# An antibody Fv against a KTSC domain

An arginine on one of the target's helices stood out in this site: in the starting model, it lay against a light-chain tyrosine, paired with a light-chain aspartate and sat close to a heavy-chain lysine. The target was a KTSC domain-containing protein from Hyphomicrobiales. All structures and binding outcomes here were computed, and none was measured.

Target: MLLLMEVIEHSFGSEALERALYVPARCLLFIAFRSGRIYRYEGVSEATFRDLLAAPSAGAFFNETLRHYPYSEVRDLSQAY

Starting Fv: VH: QVQLQESGPGLVKPSETLSLTCTVSGGSLSGRPLSWVRQPPGKGLEWIGYIFHNDNTAYNPSLKSRLTISVDMSKSQFSLTLSSATAADTAVYYCARKYSVSPNDQSDYWGQGTLVTVSS VL: DIVMTQSPLSLPVTPGEPASISCRSSQSLLHADGNTYLAWYLQKPGQSPQLLIYLASNRLSGVPDRFSGSGSGTDFTLKISRVEAEDVGVYYCMQDLQTPYTFGQGTRLEIK

Backbone model:
């Protein structure tokens, strides 16, 4: 049986963050930065992801909260799928 | 107003465990890294580690094998244990909540510091 | 580990004159988010450290405008345009780009 994971995609208007992919089943959040670099964040709850989307400044939310999550740099967004 | 207060024994014997607790009042424990920093007398600052969201810890590699940082949400406290203490662990220990740069809350919170001496 | 190196380690100044403290990191403090994760702290005699400057150049709310931070990449400077008696203490640069977070050795600012 092929397992299909839900992936929620969001594009930012932020100067720092370009795009996010969130995988609820794995609690994984991928952030593509406008610099072209991509980080995968682990242990991110869906509530935290929704807080990011609702934040007045996504860059400030990332700075204060998300960047302290366990992470690794990835080459591209293929791991989200 | 957020306040942090260190507590614990000021004197620890060599080979025993150094244990400290930081009590946080006037604010939440969650949402920011809760850190320990130490300063040997007359020397510079050394970051020990932090805990974030109860189970996300980061430790200074120089201390990692002896170090545990934990949090008790019901008591609004987070704690430091450092096993197998030696004289090199003599320092003023600070707890801190990582600073915020939010436009509505630009804040930096540190405890007053507590001296722990490791001696016979 | 990112090594932070400060100079000078001792800085005697005359009140009213400028002061400048240098900090160098062993690797770039520029994050993918475009921020440079360099902070400046002041520890006044007998007190806990207090944050002055975050993200290389931003003053924390309540910090006097005579303090300014500058620099990028690996080279950073804290300037005090006119030193006052209350500015005495030890200044630390610190990187919070990646763990372990690391401090410089400190610069002791004293009134001549």
């Amino acid at each position: 049986m092929l397992l299909l994971m839900e992936v929620i995609e969001h594009s930012f208007g932020s100067e720092a963050l370009e795009r996010a992919l969130y995988v609820p089943a794995r609690c994984l959040l991928f952030i593509a930065f406008r610099s072209g670099r991509i980080y995968r964040y682990e242990g991110v709850s869906e509530a935290t992801f929704r807080d990011l989307l609702a934040a007045p400044s996504a860059g400030a939310f990332f700075n204060e909260t998300l960047r302290h999550y366990p992470y690794s740099e990835v080459r591209d967004l293929s791991q989200a799928y | 107003q957020v306040q942090l207060q260190e507590s614990g024994p000021g004197l620890v014997k060599p080979s025993e465990t150094l244990s400290l607790t930081c009590t946080v009042s006037g604010g939440s424990l969650s949402g920011r890294p809760l850190s320990w920093v130490r300063q040997p007398p007359g020397k510079g600052l050394e970051w020990i580690g932090y805990i974030f969201h109860n189970d996300n810890t980061a430790y200074n590699p120089s201390l990692k094998s002896r170090l545990t940082i934990s949090v008790d949400m019901s008591k609004s406290q987070f704690s430091l244990t450092l096993s197998s203490a030696t004289a090199a662990d003599t320092a003023v220990y600070y707890c801190a909540r990582k600073y915020s740069v939010s436009p509505n809350d630009q804040s930096d919170y540190w405890g007053q510091g507590t001296l722990v001496t490791v001696s016979s | 580990d990112i090594v932070m190196t400060q100079s000078p380690l001792s800085l005697p100044v005359t009140p009213g004159e400028p002061a400048s403290i240098s900090c160098r990191s062993s690797q770039s403090l520029l994050h993918a988010d475009g921020n440079t994760y360099l902070a400046w702290y002041l520890q006044k005699p007998g007190q806990s450290p207090q944050l002055l400057i975050y993200l290389a150049s931003n003053r924390l709310s309540g910090v006097p405008d005579r303090f300014s931070g500058s620099g990028s990449g690996t080279d950073f400077t804290l300037k005090i345009s006119r030193v006052e008696a209350e500015d005495v203490g030890v200044y630390y640069c610190m990187q919070d780009l990646q763990t372990p977070y690391t401090f410089g050795q400190g610069t002791r600012l004293e009134i001549k």

H: and L: mark the binder's heavy and light chains, and unprefixed residues belong to the target. Numbering is sequential along each chain.

## 1. H:K98E, H:V101H, L:A32Q

H:Lys98 touched His68 near the like-charged Arg67, and H:Val101 lay against Asn63 and Glu64. L:Ala32 nestled among Phe33, Arg37 and Tyr39. If these mutations were made, the prediction ran, binding would be severely compromised. No reliable complex emerged to show why, and the starting design remained the incumbent.

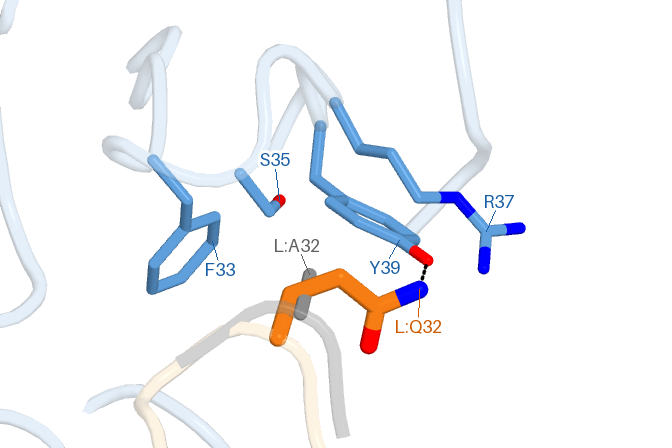
L:A32Q, with the old side chain gray, the new one orange, and target residues Phe33, Ser35, Arg37 and Tyr39 blue. The close-ups each come from a single predicted structure, whose polar contacts are dashed; the discussion ignores those that don't recur across predictions.

## 2. H:P33I, H:H53V, L:H31N

H:Pro33 rested on His68, H:His53 hydrogen-bonded to Tyr69, and L:His31 met Phe33, Tyr39 and Phe62. Following these mutations, the complex was predicted to be far less stable. Its geometry was uncertain, but removing two rings from aromatic surfaces may have cost packing.

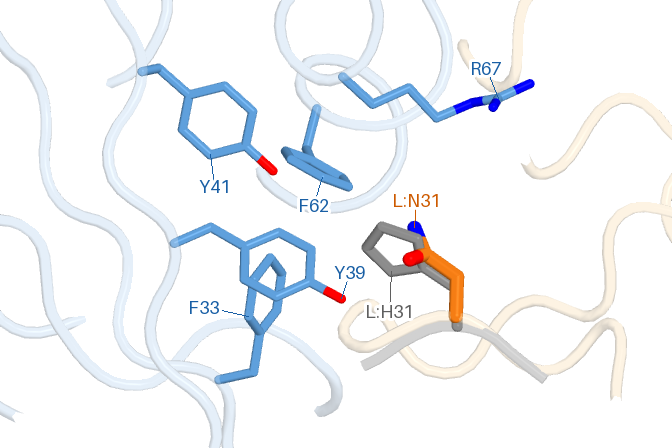
L:H31N, overlaid on the incumbent's pose near Phe33, Tyr39 and Phe62.

## 3. H:S100N, L:Y37E, L:L55G

H:Ser100 hydrogen-bonded to Glu64. L:Tyr37 lay against Arg67 and hydrogen-bonded to Asn63, which L:Leu55 grazed. In predicted binding, this candidate was badly impaired. It could not be placed reliably, so nothing suggested that glutamate had replaced the ring's packing with a salt bridge.

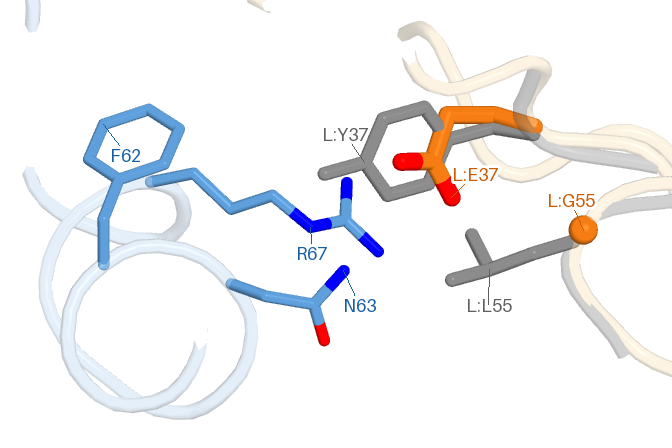
L:Y37E and L:L55G, overlaid on the incumbent's pose near Phe62, Asn63 and Arg67.

## 4. H:G31T, H:F52S, L:Y37I

H:Gly31 skimmed Glu64 and Thr65, H:Phe52 covered Thr65, His68 and Tyr69, and L:Tyr37 bridged Asn63 and Arg67. The expected effect was much weaker binding. The pose was unresolved, though losing two aromatic side chains was a plausible cause.

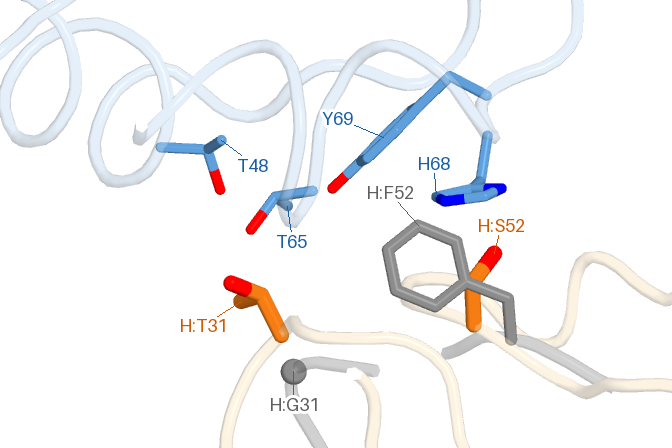
H:F52S and H:G31T with Thr65, His68 and Tyr69.

## 5. H:V101L, L:D33T, L:N35Y

H:Val101 contacted Asn63 and Glu64, L:Asp33 leaned on Phe33 and Phe62, and L:Asn35 just reached Asn63. As modelled, this mutant looked like a step backward, though a smaller one than the earlier candidates. No dependable contacts were available to explain it.

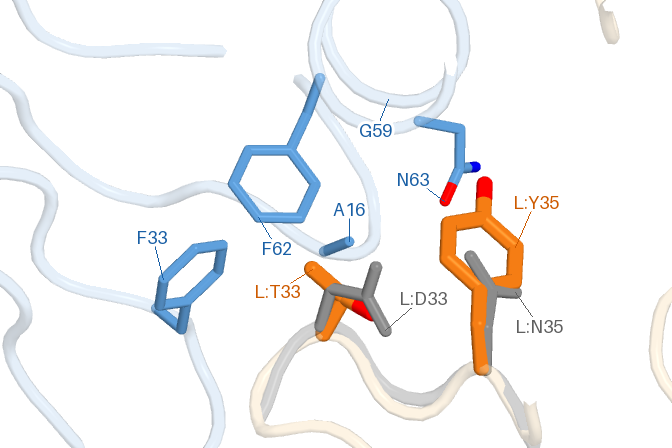
L:D33T and L:N35Y with Phe33, Phe62 and Asn63.

## 6. H:H53Y, L:Y37T, L:Y101R

H:His53 and L:Tyr37 hydrogen-bonded to Tyr69 and Asn63 respectively, while L:Tyr101 brushed Arg67 and His68. Applied to the incumbent, these mutations were predicted to be highly detrimental. No convincing arrangement was found. Threonine may have been too short to stand in for tyrosine, and the added arginine may have repelled Arg67.

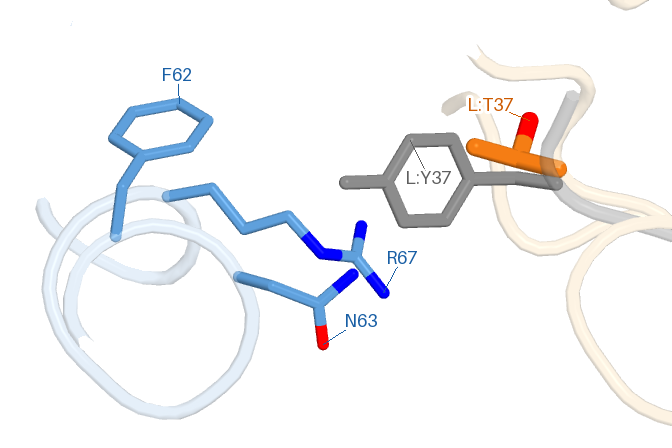
L:Y37T, overlaid on the incumbent's pose near Phe62, Asn63 and Arg67.

## 7. H:P33G, L:D96F, L:L97F

H:Pro33 touched His68. L:Asp96 held Arg67 through a salt bridge and a backbone hydrogen bond, and L:Leu97 grazed the same arginine. With these mutations, binding would be expected to suffer greatly. The model settled on no trustworthy pose, perhaps because Arg67 had lost its countercharge.

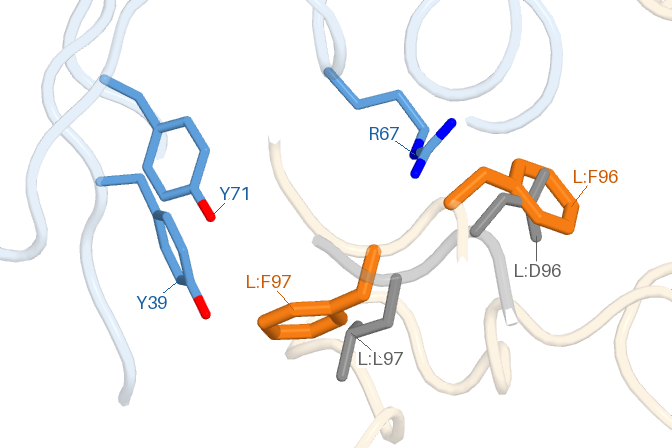
L:D96F and L:L97F with Tyr39, Arg67 and Tyr71.

## 8. H:N56V, L:L97V

H:Asn56 rested on Pro70, and L:Leu97 had only its glancing contact with Arg67. Following these mutations, the modelled complex was more stable, and the candidate became the incumbent.

H:Val56 packed against both Tyr69 and Pro70, and L:Val97 lightly touched Tyr71, while H:Ser102 lost a backbone hydrogen bond to Glu64. A nonpolar side chain probably suited the tyrosine and proline rings better than an amide, although neither mutation was tested alone.

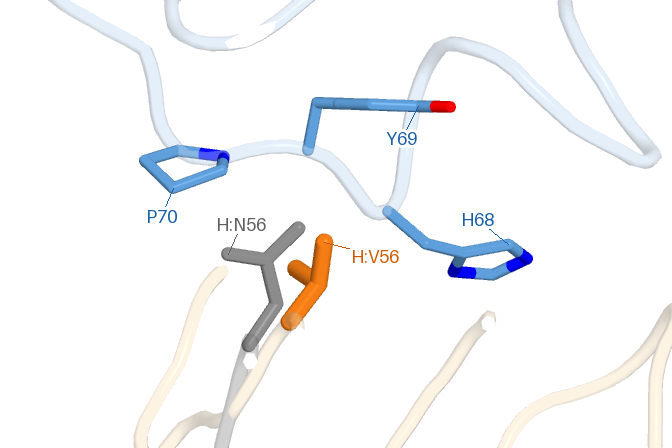
H:N56V with His68, Tyr69 and Pro70.

## 9. H:K98Y, H:V101T, H:N104D

H:Lys98 still touched His68 near Arg67, H:Val101 made a backbone hydrogen bond to Glu64, and H:Asn104 had no consistent target contact. Binding-wise, this candidate was predicted to be greatly improved, and all three mutations were carried forward.

H:Tyr98 kept the His68 contact without a positive charge. H:Thr101, shaped like valine but bearing a hydroxyl, hydrogen-bonded to Asn63. Elsewhere, H:Arg32 gained packing and a salt bridge with Glu64, and H:Gly31 gained a backbone hydrogen bond to Thr65. The richer polar network, reduced repulsion or both could have accounted for the gain.

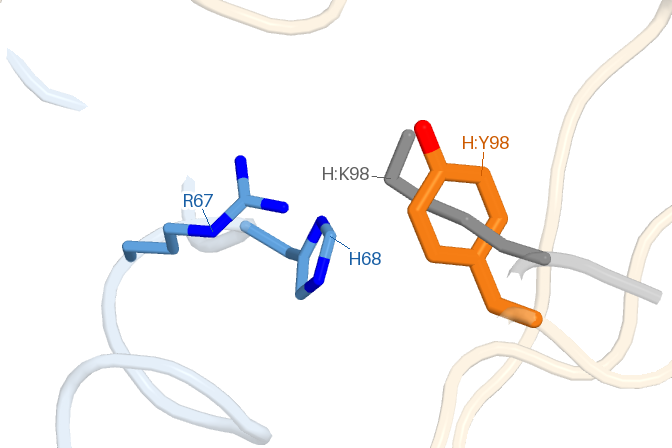
H:K98Y with Arg67 and His68.

## 10. H:F52L, H:D55G, H:Y98K

H:Phe52 spanned Thr65, His68 and Tyr69, H:Asp55 made no lasting target contact, and H:Tyr98 lay on His68. The computed effect was stronger binding, making this candidate the incumbent.

H:Leu52 retained His68 and Tyr69, and H:Thr101 added a backbone hydrogen bond to Asn63. However, hydrogen bonds to Thr48, Tyr39 and Tyr71 disappeared, and H:Lys98 again sat near Arg67, so the contacts did not readily explain the gain. The reversion suggested that H:Tyr98 was dispensable.

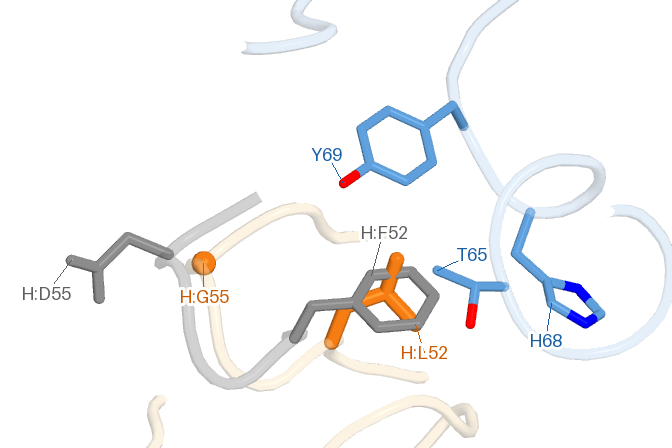
H:F52L and H:D55G with Thr65, His68 and Tyr69.

## 11. H:P33Y, L:Y37F

H:Pro33 still met His68, and L:Tyr37 still linked Asn63 and Arg67. In the prediction, this mutant looked like a large step backward, with no credible pose. Phenylalanine lacked the hydroxyl for bonding to Asn63, and a tyrosine in place of proline may have crowded His68.

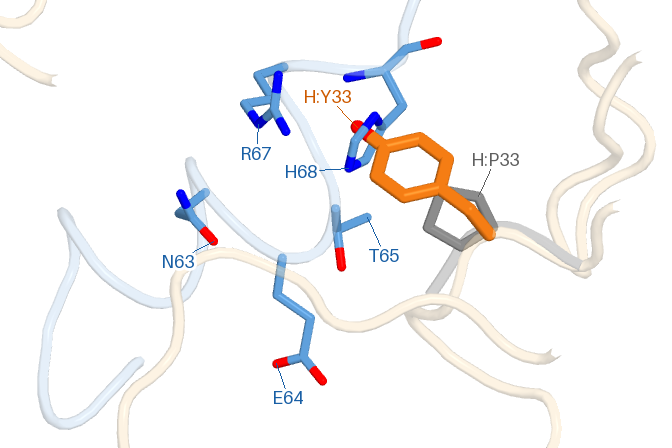
H:P33Y, overlaid on the incumbent's pose near Glu64, Thr65, Arg67 and His68.

## 12. L:D33E, L:Y37F, L:D96Y

L:Asp33 touched Phe33 and Phe62, L:Tyr37 engaged Asn63 and Arg67, and L:Asp96 paired with Arg67. Applied together, these mutations were predicted to be very harmful to binding.

L:Glu33 kept only Phe33. L:Phe37 stayed on Arg67 but lost the Asn63 hydrogen bond, and L:Tyr96 preserved the backbone bond to Arg67 without the salt bridge. Packing and backbone contacts apparently could not replace those polar side-chain interactions.

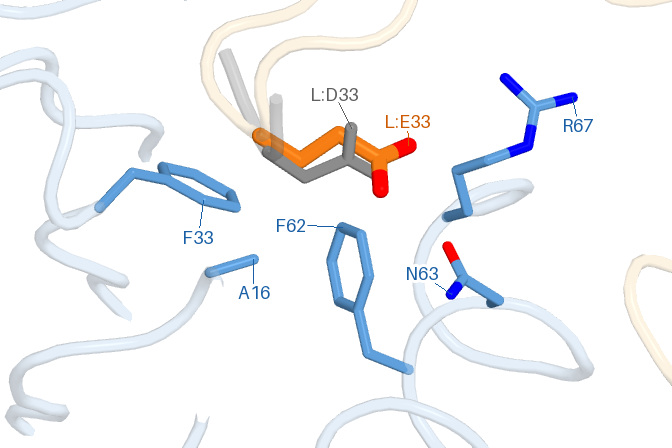
L:D33E with Ala16, Phe33 and Phe62.

## 13. L:L30E, L:Y37W, L:V97F

L:Leu30 skimmed Arg37, L:Tyr37 held Asn63 and Arg67, and L:Val97 brushed Arg67 and Tyr71. If these mutations were made, the model indicated, binding would be heavily compromised.

L:Glu30 and L:Phe97 made backbone hydrogen bonds to Arg37 and Tyr71 respectively. L:Trp37 covered Arg67 without bonding to Asn63, and the heavy chain lost contacts with Glu64, Thr65 and His68. Gains at the edge seemed unable to offset losses along the helix.

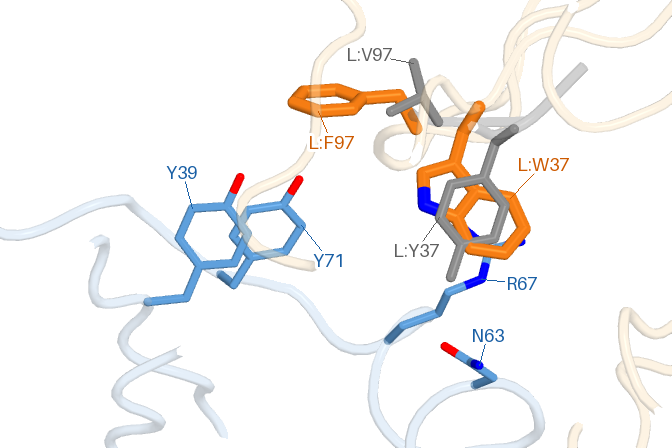
L:Y37W and L:V97F with Tyr39, Asn63, Arg67 and Tyr71.

## 14. H:G31H, L:A32E, L:Y101H

H:Gly31 made its backbone bond to Thr65, and L:Tyr101 by then hydrogen-bonded to His68. L:Ala32 sat among Phe33, Arg37 and Tyr39, with a backbone bond to Ser35. Following these mutations, the computed complex was far less stable.

L:Glu32 formed a salt bridge with Arg37, and H:His31 added packing on Thr65. But L:His101 made no steady contact, and L:His31 slipped off Tyr39. The lost His68 bond, or displacement by the larger side chains, may have outweighed the new charge pair.

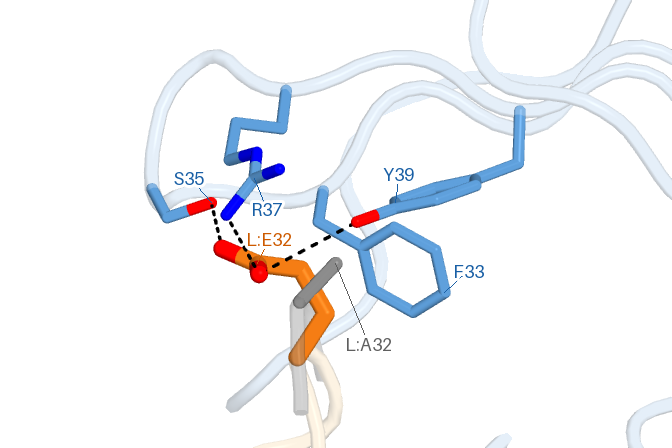
L:A32E with Phe33, Ser35, Arg37 and Tyr39.

## 15. H:G31L, H:Y50S, L:A32Q

H:Tyr50 lay against His68 and hydrogen-bonded to its backbone. H:Gly31 bonded to Thr65, and L:Ala32 met Phe33, Ser35, Arg37 and Tyr39. In expected binding, this candidate was severely impaired.

H:Leu31 reached Phe61 and Thr65, and L:Gln32 hydrogen-bonded to Ser35. However, H:Ser50 and H:Leu52 both lost His68, and L:His31 again left Tyr39. A loosened hold on His68 probably contributed, and the repeated Tyr39 loss hinted that enlarging L:Ala32 disturbed its neighbour.

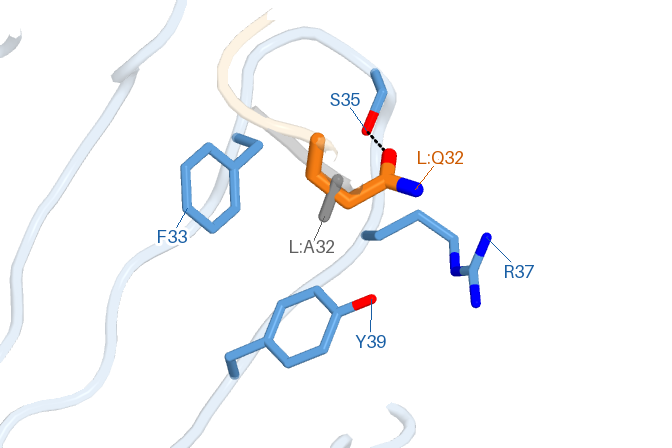
L:A32Q with Phe33, Ser35, Arg37 and Tyr39.

## The final design

Candidate 10 was the best overall, with a confidently modelled interface and far better predicted binding than the start. It carried H:F52L, H:D55G, H:N56V, H:V101T, H:N104D and L:L97V.

Final Fv: VH: QVQLQESGPGLVKPSETLSLTCTVSGGSLSGRPLSWVRQPPGKGLEWIGYILHNGVTAYNPSLKSRLTISVDMSKSQFSLTLSSATAADTAVYYCARKYSTSPDDQSDYWGQGTLVTVSS VL: DIVMTQSPLSLPVTPGEPASISCRSSQSLLHADGNTYLAWYLQKPGQSPQLLIYLASNRLSGVPDRFSGSGSGTDFTLKISRVEAEDVGVYYCMQDVQTPYTFGQGTRLEIK

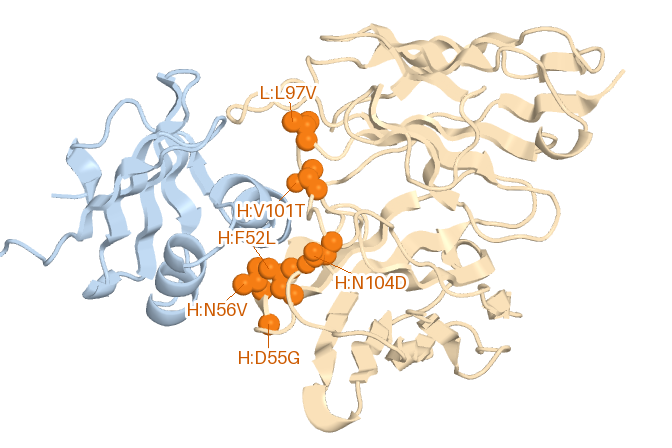
The final complex, with the target pale blue, the binder pale orange and side chains that differ from the start as orange spheres.

## What the target wanted

Mutations always came in groups, so preferences at single positions remained inferences. Around Arg67, the predictions favored the negative charge of L:Asp96 and both the ring and the Asn63-bonding hydroxyl of L:Tyr37. Around His68, they favored compact H:Pro33 and the hydrogen-bonding aromatics H:Tyr50 and L:Tyr101.

The better designs offered polar partners to the helix, with H:Thr101 for Asn63 and H:Arg32 for Glu64, and aliphatic H:Leu52 and H:Val56 to the stretch from His68 to Pro70. They also kept L:His31, small L:Ala32 and L:Asp33 against the aromatic patch of Phe33, Tyr39 and Phe62.

The predictions disfavored candidates that replaced L:Tyr37, L:Asp96 or H:Pro33, removed either tyrosine beside His68, or enlarged H:Gly31 or L:Ala32, even when the new side chains added contacts.